Designing a nanobody against a CHAD domain protein

The nanobody covers a mostly helical surface, together with a neighbouring loop, on a CHAD domain superfamily protein from Pseudomonadaceae. All structures and outcomes here are model predictions, with no experimental test behind them.

Target sequence: MLVDELIEQMVALEAELQACGKRLEARSDGEALHDLRVAVRRLRSILRPLRDLPDIGALEEVAAAVGHRSTSLRDTEVLIQELAARERPELGESRRQGLEAGYDALLAGPEWLLLRNALAAWPAICREARREGKLKGLGKHIRKELAKQRRKLGRELRDPNHDRHRLRVRIKRVRYAAEVYPDLSDLPDKAPKRLKEAQSALGDWHDCIQWLQRAGQEADLQPLCTAWRQALVDAEQRLDQALKPLLKAFPAD

Starting nanobody: QVQLVESGGGSVQAGGSLRLSCAASGNIFDIYTIGWFRQAPGKEREGVAALLWYSLGTYYADSVKGRFTVSLDNAKNTVYLQMNSLKPEDTALYYCAARLGYSRAGLFRPSAYDYWGQGTQVTVSA

The two are predicted to dock like this:
Amino acid sequence: MLVDELIEQMVALEAELQACGKRLEARSDGEALHDLRVAVRRLRSILRPLRDLPDIGALEEVAAAVGHRSTSLRDTEVLIQELAARERPELGESRRQGLEAGYDALLAGPEWLLLRNALAAWPAICREARREGKLKGLGKHIRKELAKQRRKLGRELRDPNHDRHRLRVRIKRVRYAAEVYPDLSDLPDKAPKRLKEAQSALGDWHDCIQWLQRAGQEADLQPLCTAWRQALVDAEQRLDQALKPLLKAFPAD
Amino acid sequence: QVQLVESGGGSVQAGGSLRLSCAASGNIFDIYTIGWFRQAPGKEREGVAALLWYSLGTYYADSVKGRFTVSLDNAKNTVYLQMNSLKPEDTALYYCAARLGYSRAGLFRPSAYDYWGQGTQVTVSA
């Protein structure tokens, strides 16, 4: 039953977030923040079609706050990896102290505590909403909301003026929704593969933009700008190649 | 949030050259595109050149291709428009504009740009 499956997933996600928090606090491995963010992303993808439901939808904003608070930390982790790959690990090391302090601030922050508490309370809130008859037709509601996102992506893909940053966000939303609601997403047969390819190309494009933006603020990164500009040009070419078959996978209707 | 100040306008004879500058300040890291536009008396504002802030890709209107070159000095956050082989038809008030959106369409469309400079006059005499 859909409601029971949602509750089961939320209980599992609460346990996963607790474990990620402990790993991050202990510094036991370098994947803790990434895994925490994957869990938050999954949580948000489950909740996004539920946002307009008064009792069970409010958790999405709480999860979003943790995602937002942790974004710069993850961006710094990725930059450190890129700097090592460019044979400049000393530039990554100079940024590591700020990263460590950021982990502590995240775990001590009100956003993290609120998410942990709200997620732990969510199953009871969801069961009460079901008892009150507020979740009747929930599967149809979710399918309708996912179809709205799918149609919005199709319109943006056809718009010659589309904003690439907004397109990246839309592609991610449609793809991750299909991961958590495979039976309700109604994607065309080739769309999952084309979404993955386009998301990868947009990710490469976005990373190059972000590194160049950061180099504008942090002078010691300036020597990398020539290589990052070339990578950006290459990423734009791959993106153009990825978007054409994605557009074909989304029929006009 | 973004301020743009043009300079370098003036009067030259046909065949001459001028270099316009567009100094950007404020939230310049949000800039995706700088466009150069011009408006002759009694005419509509038209796009002449555009530069992608991060990739340094450049685009030109057909009427100026081969004569105008746009560039960015990252250290000064200043975009230049080098105008060579100037013609009387190039006489106009020249503006720089900044666009924050990540679209490659509409590079020469004034309505696509979010911030504008005050303009600098270019006069080319026969």
């Amino acid at each position: 039953m859909l409601v029971d499956e949602l509750i089961e997933q939320m209980v599992a996600l609460e346990a996963e977030l607790q474990a990620c928090g402990k790993r991050l606090e202990a510094r036991s491995d370098g994947e803790a923040l990434h895994d925490l963010r994957v869990a938050v992303r999954r949580l948000r993808s489950i909740l996004r079609p539920l946002r307009d439901l008064p009792d069970i939808g409010a958790l999405e904003e709480v999860a979003a706050a943790v995602g937002h608070r942790s974004t710069s930390l993850r961006d710094t982790e990725v930059l450190i990896q890129e700097l090592a790959a460019r044979e400049r690990p000393e530039l990554g090391e100079s940024r590591r102290q700020g990263l460590e302090a950021g982990y502590d601030a995240l775990l001590a922050g009100p956003e993290w505590l609120l998410l942990r508490n709200a997620l732990a309370a969510w199953p009871a809130i969801c069961r009460e909403a079901r008892r009150e008859g507020k979740l009747k037709g929930l599967g149809k509601h979710i399918r309708k909301e996912l179809a709205k996102q799918r149609r919005k992506l199709g319109r943006e893909l056809r718009d010659p003026n589309h904003d690439r940053h907004r397109l990246r966000v839309r592609i991610k939303r449609v793809r991750y929704a299909a991961e958590v609601y495979p039976d309700l997403s109604d994607l065309p047969d080739k769309a999952p593969k084309r979404l993955k390819e386009a998301q990868s190309a947009l990710g490469d494009w976005h990373d190059c933009i972000q590194w160049l933006q950061r180099a504008g603020q942090e002078a010691d990164l300036q020597p990398l700008c020539t290589a990052w500009r070339q990578a950006l040009v290459d990423a734009e070419q791959r993106l153009d190649q990825a978007l054409k078959p994605l557009l074909k996978a989304f029929p006009a209707d | 949030q973004v301020q743009l100040v043009e300079s370098g306008g003036g009067s030259v004879q046909a065949g001459g050259s001028l270099r316009l500058s567009c100094a950007a300040s404020g939230n310049i890291f949000d800039i995706y595109t700088i466009g150069w536009f011009r408006q002759a008396p009694g005419k509509e504002r038209e796009g002449v050149a555009a530069l992608l802030w991060y990739s340094l890709g450049t685009y030109y209107a057909d009427s100026v291709k081969g004569r105008f070159t746009v560039s960015l000095d990252n250290a000064k956050n200043t975009v230049y428009l080098q105008m060579n082989s100037l013609k009387p038809e190039d006489t106009a008030l020249y503006y720089c504009a900044a666009r924050l959106g990540y679209s490659r369409a509409g590079l020469f469309r004034p309505s696509a740009y979010d911030y504008w400079g005050q303009g600098t006059q270019v006069t080319v005499s026969a």

Numbering runs sequentially along each chain rather than following an antibody scheme. The target's helices present Arg164, His165, a face running from Trp205 to Gln217, and another from Arg229 to Glu236, while its loop spans Pro160 to Asp163. All substitutions are in the nanobody, whose binding loops are CDR1, CDR2 and CDR3. Each variant is built on and compared with the running best, initially the starting design.

Problem: What does Phe29→Leu/Tyr54→Leu/Arg109→Glu/Ala112→Leu do?

Solution: Predicted binding is greatly reduced. In the starting design, CDR1's Phe29 lies against target Gly216 and Gln217, and CDR2's Tyr54 covers target Ile209, Leu212 and Gln213. In CDR3, Arg109 hydrogen-bonds to target Asn161, while Ala112 makes no lasting contact. The variant cannot be placed reliably on the target. Losing two aromatic rings and reversing a charge could each matter, but their effects cannot be separated.

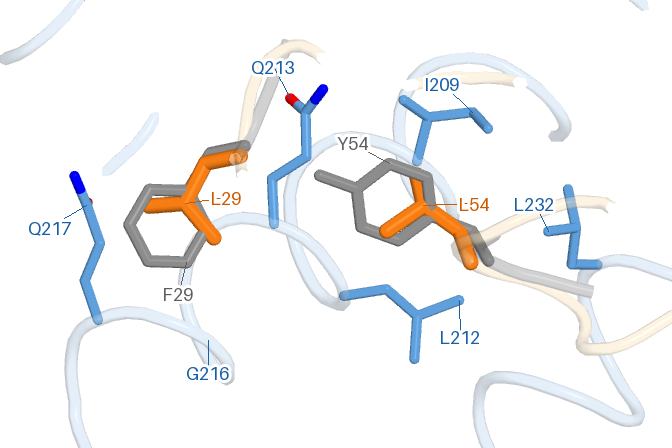
Tyr54→Leu and Phe29→Leu near target Ile209, Leu212, Gln213 and Gln217, with old side chains gray, new ones orange and target residues blue. These views use one predicted model apiece and draw its polar contacts as dashes; only those that persist from model to model count as bonds in the text.

Problem: How does Ser55→Tyr in CDR2 fare?

Solution: It scores below the running best. The serine rests against target Leu232, and with tyrosine the model finds no dependable binding arrangement. The larger side chain may be hard to accommodate in this version of the nanobody.

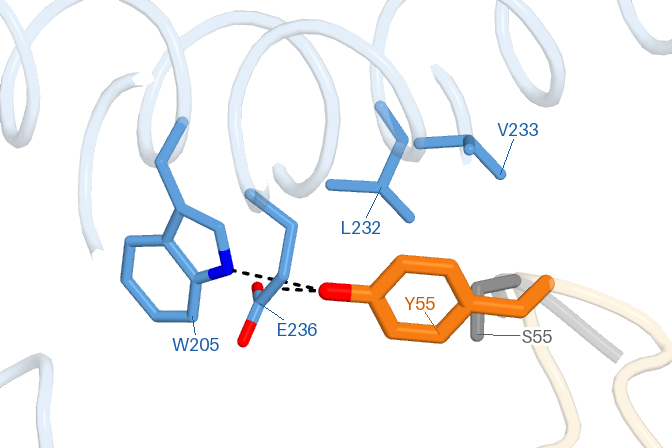
Ser55→Tyr with target Trp205, Leu232, Val233 and Glu236.

Problem: What is the effect of Ala105→Tyr in CDR3?

Solution: It is predicted to be very damaging. Alanine's methyl group touches Asn161 in the target loop. A bulky ring might disturb that close approach, though the variant's placement is too uncertain to tell.

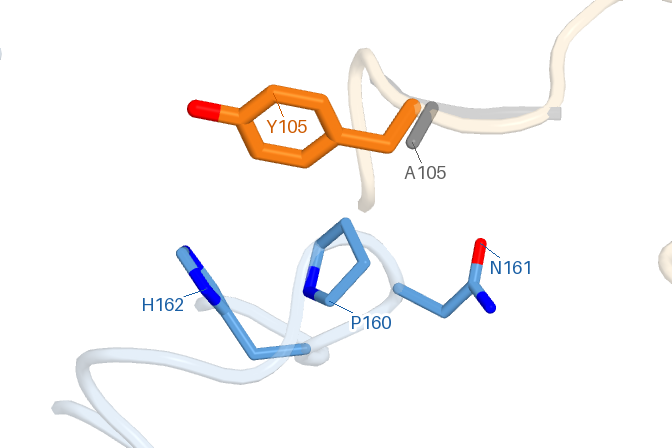
Ala105→Tyr beside target Pro160, Asn161 and His162.

Problem: How does Phe29→Ser/Tyr54→Leu/Arg104→Asp/Ala105→Gln compare?

Solution: It scores far below the running best. Besides removing the rings at 29 and 54 and enlarging residue 105, it reverses the charge of CDR3's Arg104. That arginine forms a salt bridge with target Asp240 but also lies near the like-charged target Arg164, so aspartate could exchange one repulsion for another. No reliable complex emerges, and no single substitution can be blamed.

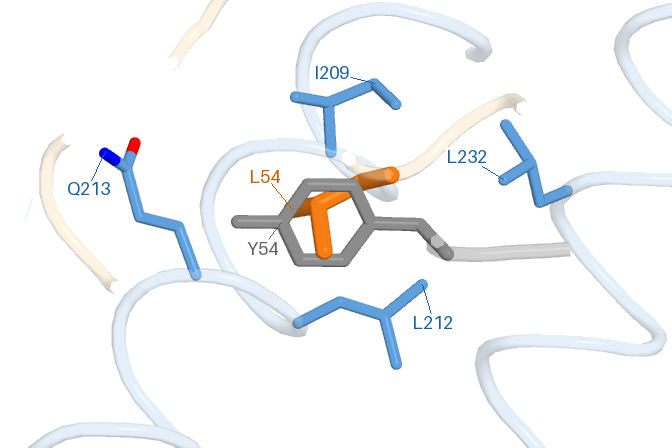
Tyr54→Leu with target Ile209, Leu212, Gln213 and Leu232.

Problem: What follows from Tyr32→Asp/Ser103→Asn?

Solution: Predicted binding is sharply reduced. CDR1's Tyr32 only grazes target Trp205 and Glu236, while CDR3's Ser103 hydrogen-bonds to the backbone of target Asn161. The new contacts cannot be determined. Aspartate might be repelled by Glu236, or asparagine might fit the target loop less well than serine.

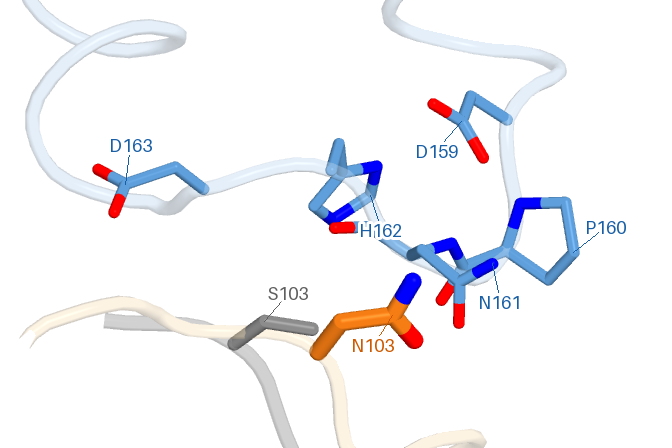
Ser103→Asn, overlaid on the earlier design's pose, beside target Asp159 to Asp163.

Problem: What does Phe29→Leu/Gly57→Gln do?

Solution: Predicted binding is improved, and this variant becomes the running best. Leu29 keeps the backbone hydrogen bond to target Gln213 and rests against Gln213 and Gln217, rather than Gly216 and Gln217. In CDR2, Gln57 reaches target Val233, where glycine had no regular partner. Elsewhere, the nanobody's Tyr54 gains a hydrogen bond to Gln213, and its Arg104 stops pressing against target Arg164. Either substitution may be responsible, but position 29 evidently does not require a ring.

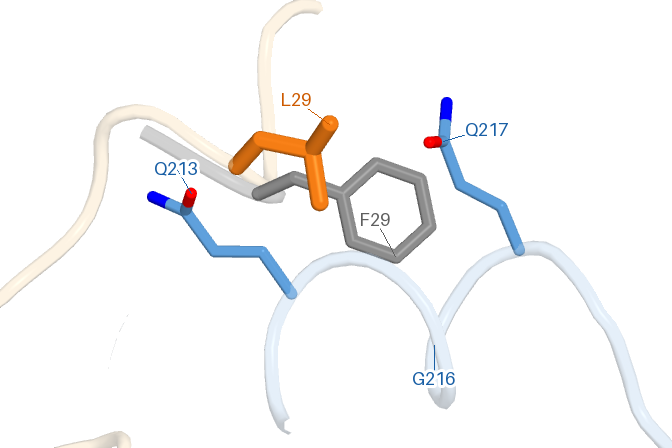
Phe29→Leu with target Gln213, Gly216 and Gln217.

Problem: How does Tyr54→Asp/Ser55→Ala/Tyr102→Asp/Arg104→Met fare?

Solution: The combination is predicted to be severely damaging. In the running best, CDR3's Tyr102 lies against target Arg164 and Trp205 and hydrogen-bonds to Asp163, Arg164 and Glu236. Ser55 touches target Leu232, and Arg104 only brushes target Asp240. The variant has no trustworthy placement. Replacing both tyrosines with small, charged side chains plausibly leaves nonpolar target surface uncovered, although the other substitutions may contribute.

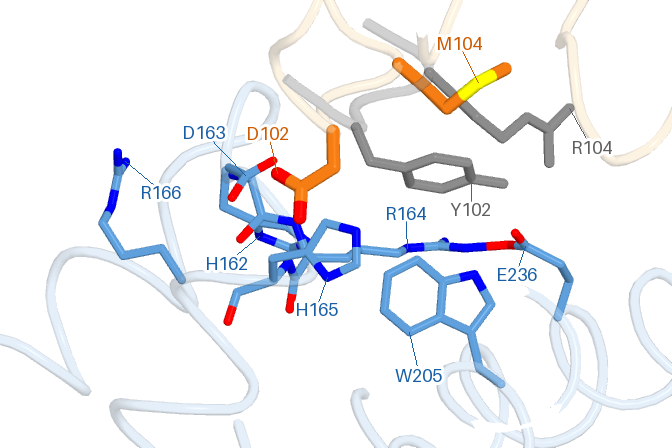
Tyr102→Asp and Arg104→Met, overlaid on the earlier design's pose, near target Asp163, Arg164, His165, Trp205 and Glu236.

Problem: What happens with Leu29→Arg/Tyr54→Arg/Tyr102→Leu/Ser103→Thr?

Solution: This variant scores well below the running best, by a wide margin. It puts positive charges where the nanobody meets the uncharged target stretch from Ile209 to Gln217, removes the ring beside target Trp205, and adds a branch beside target Asn161. With no dependable model of the complex, the cost of each remains unknown.

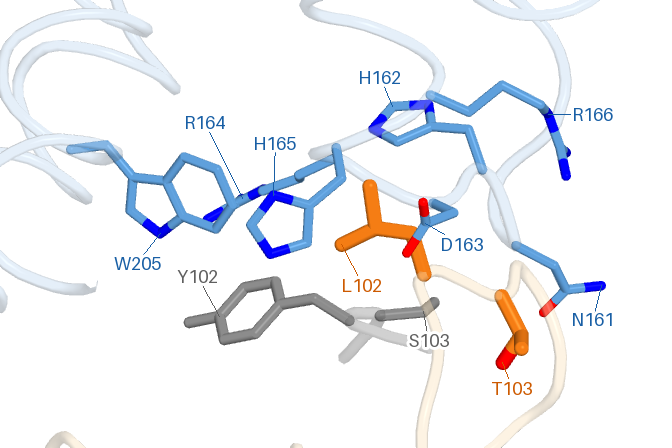
Tyr102→Leu and Ser103→Thr, overlaid on the earlier design's pose, near target Asn161, Asp163, Arg164 and Trp205.

Problem: What does Ala105→Tyr do in the current running best?

Solution: Predicted binding is reduced. Alanine here touches both Pro160 and Asn161 of the target, whereas tyrosine touches only Pro160. The ring can be placed in this background, but apparently at the expense of the Asn161 contact.

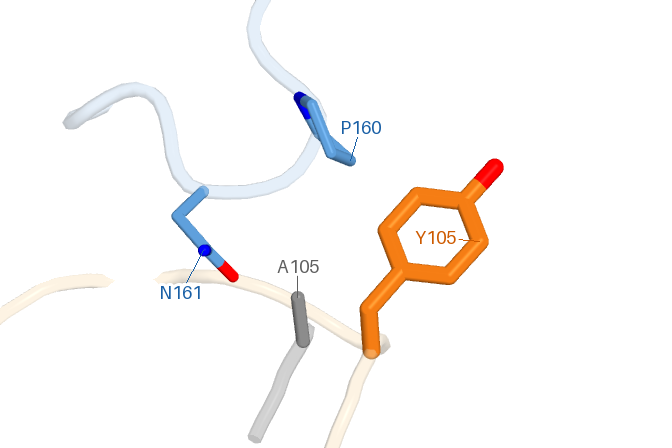
Ala105→Tyr with target Pro160 and Asn161.

Problem: What is the effect of Tyr54→Arg alone?

Solution: It is predicted to be highly damaging. Tyr54 covers target Ile209, Leu212 and Gln213, hydrogen-bonds to Gln213, and bonds through its backbone to target Arg229. With arginine, no convincing complex is found. This isolates position 54 and suggests that the largely nonpolar patch suits a broad ring much better than a flexible, charged chain. Every variant so far that replaces this tyrosine fares badly.

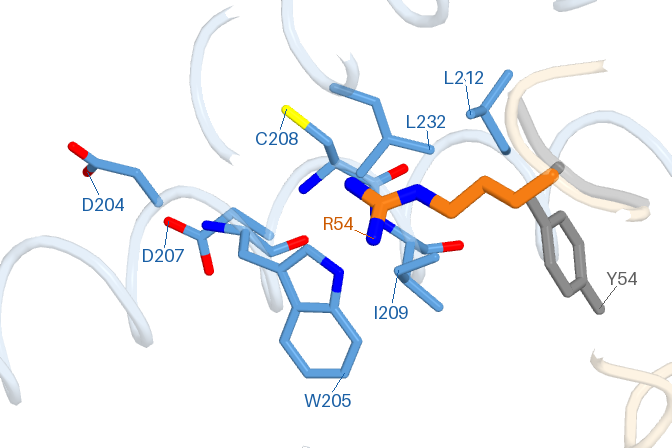
Tyr54→Arg, overlaid on the earlier design's pose, near target Trp205, Ile209, Leu212 and Leu232.

Problem: How does Gly101→Arg in CDR3 compare?

Solution: It scores above the running best and replaces it. Glycine hardly reaches target Asp163, whereas arginine rests against it. A positive side chain beside an acidic one is a reasonable explanation, though no salt bridge is seen.

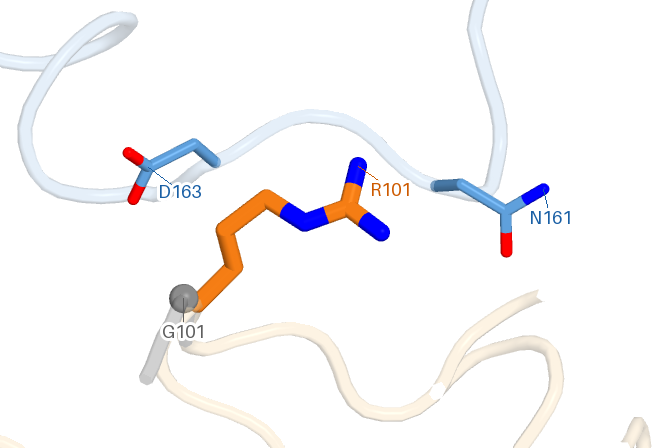
Gly101→Arg with target Asn161 and Asp163.

Problem: What does Ser111→Glu in CDR3 do?

Solution: Predicted binding is essentially unchanged. Neither side chain keeps contact with the target, which probably explains why the charge is tolerated. The running best retains serine.

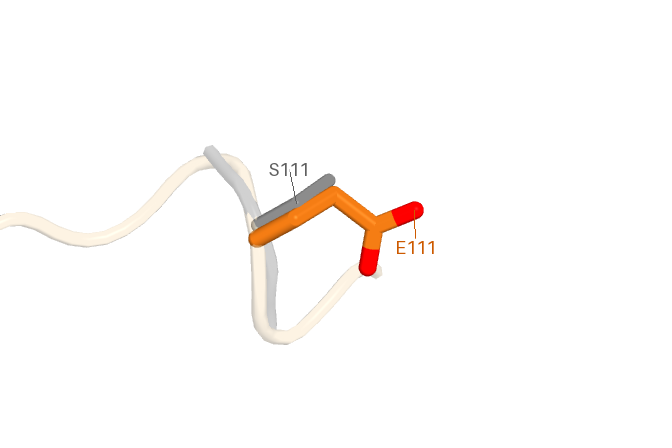
Ser111→Glu, with no target residue close enough to be drawn.

Problem: What follows from Thr33→Val/Ser55→Tyr/Leu100→Val/Ala105→Tyr?

Solution: The combination is predicted to be advantageous and becomes the running best. Tyr55 keeps serine's contact with target Leu232, adds contact with Glu236, and hydrogen-bonds to Trp205 and Glu236. Tyr105 touches both Pro160 and Asn161 of the target, as alanine did. Positions 33 in CDR1 and 100 in CDR3 stay off the target before and after. Meanwhile, the nanobody's Tyr32 leaves target His165 and Ile209 for Trp205, and its Tyr102 gains packing against target Asp163 and His165.

Both new tyrosines were damaging alone in earlier backgrounds. The valines, or substitutions adopted since, may help the loops accommodate them, but no variant isolates the cause.

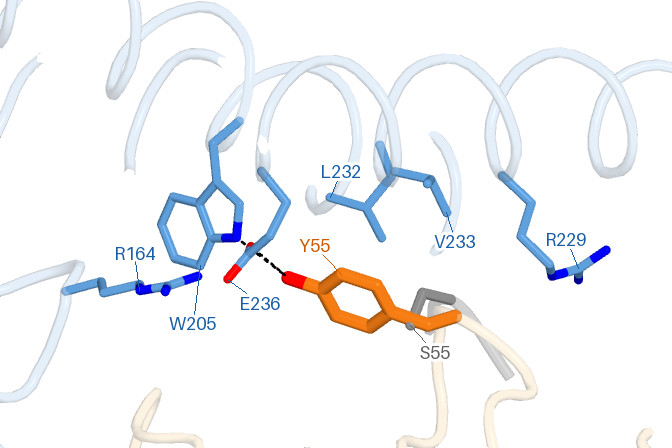
Ser55→Tyr among target Trp205, Leu232, Val233 and Glu236.

Problem: How does Ala112→Leu fare alone?

Solution: Predicted binding is improved, and the substitution is kept. Alanine has no lasting target contact and leucine only skims target Asn161, so the contacts do not really explain the gain. Its presence in the poorly scoring first variant shows that a combination can hide a useful substitution.

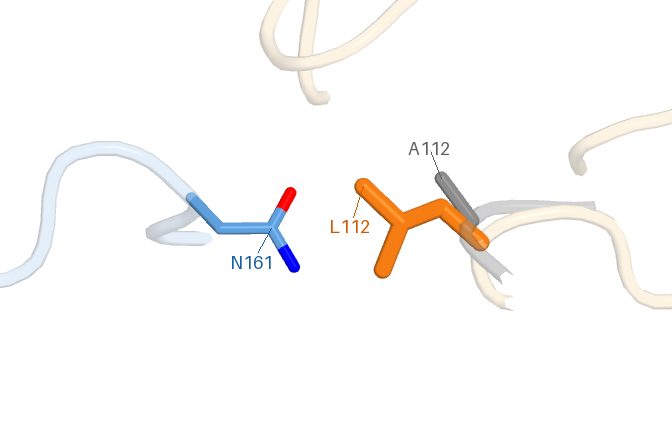
Ala112→Leu near target Asn161.

This variant is the best overall, scoring far above the starting design with a confidently predicted interface. It carries Phe29→Leu/Thr33→Val/Ser55→Tyr/Gly57→Gln/Leu100→Val/Gly101→Arg/Ala105→Tyr/Ala112→Leu.

Final nanobody: QVQLVESGGGSVQAGGSLRLSCAASGNILDIYVIGWFRQAPGKEREGVAALLWYYLQTYYADSVKGRFTVSLDNAKNTVYLQMNSLKPEDTALYYCAARVRYSRYGLFRPSLYDYWGQGTQVTVSA

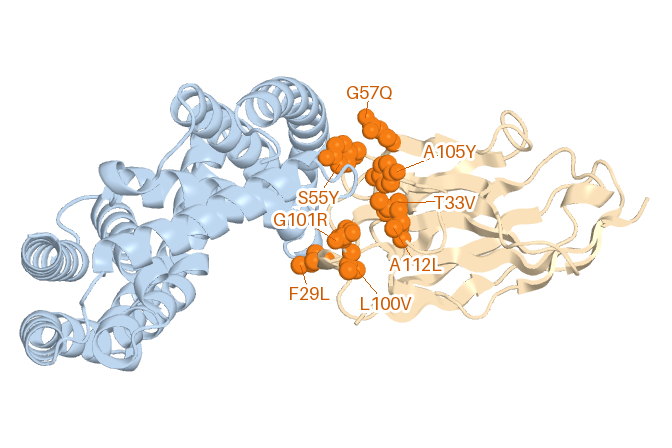
The whole final complex, with the target pale blue, the nanobody pale orange and side chains that differ from the start as orange spheres.

The predictions favor an interface built around nanobody tyrosines. Tyr54, the best supported, covers target Ile209, Leu212 and Gln213. Tyr102 lies against target Asp163 to His165 and Trp205, though it is never replaced alone. Tyr55 spans target Trp205, Leu232 and Glu236, and Tyr32 also meets Trp205. Around them, nanobody Leu29 fits against target Gln213 and Gln217, Leu56 against Arg229, and the small, polar Ser103 against Asn161, while Arg104 forms a salt bridge with Glu236. Arginine at 101 and leucine at 112 each improve predicted binding, although neither is among the final model's main contacts.

The predictions argue against arginine at 54 and, less directly, against removing either ring at 54 or 102. Tyrosines at 55 and 105 are favored only in combination with other substitutions, so neither should be assumed to help alone.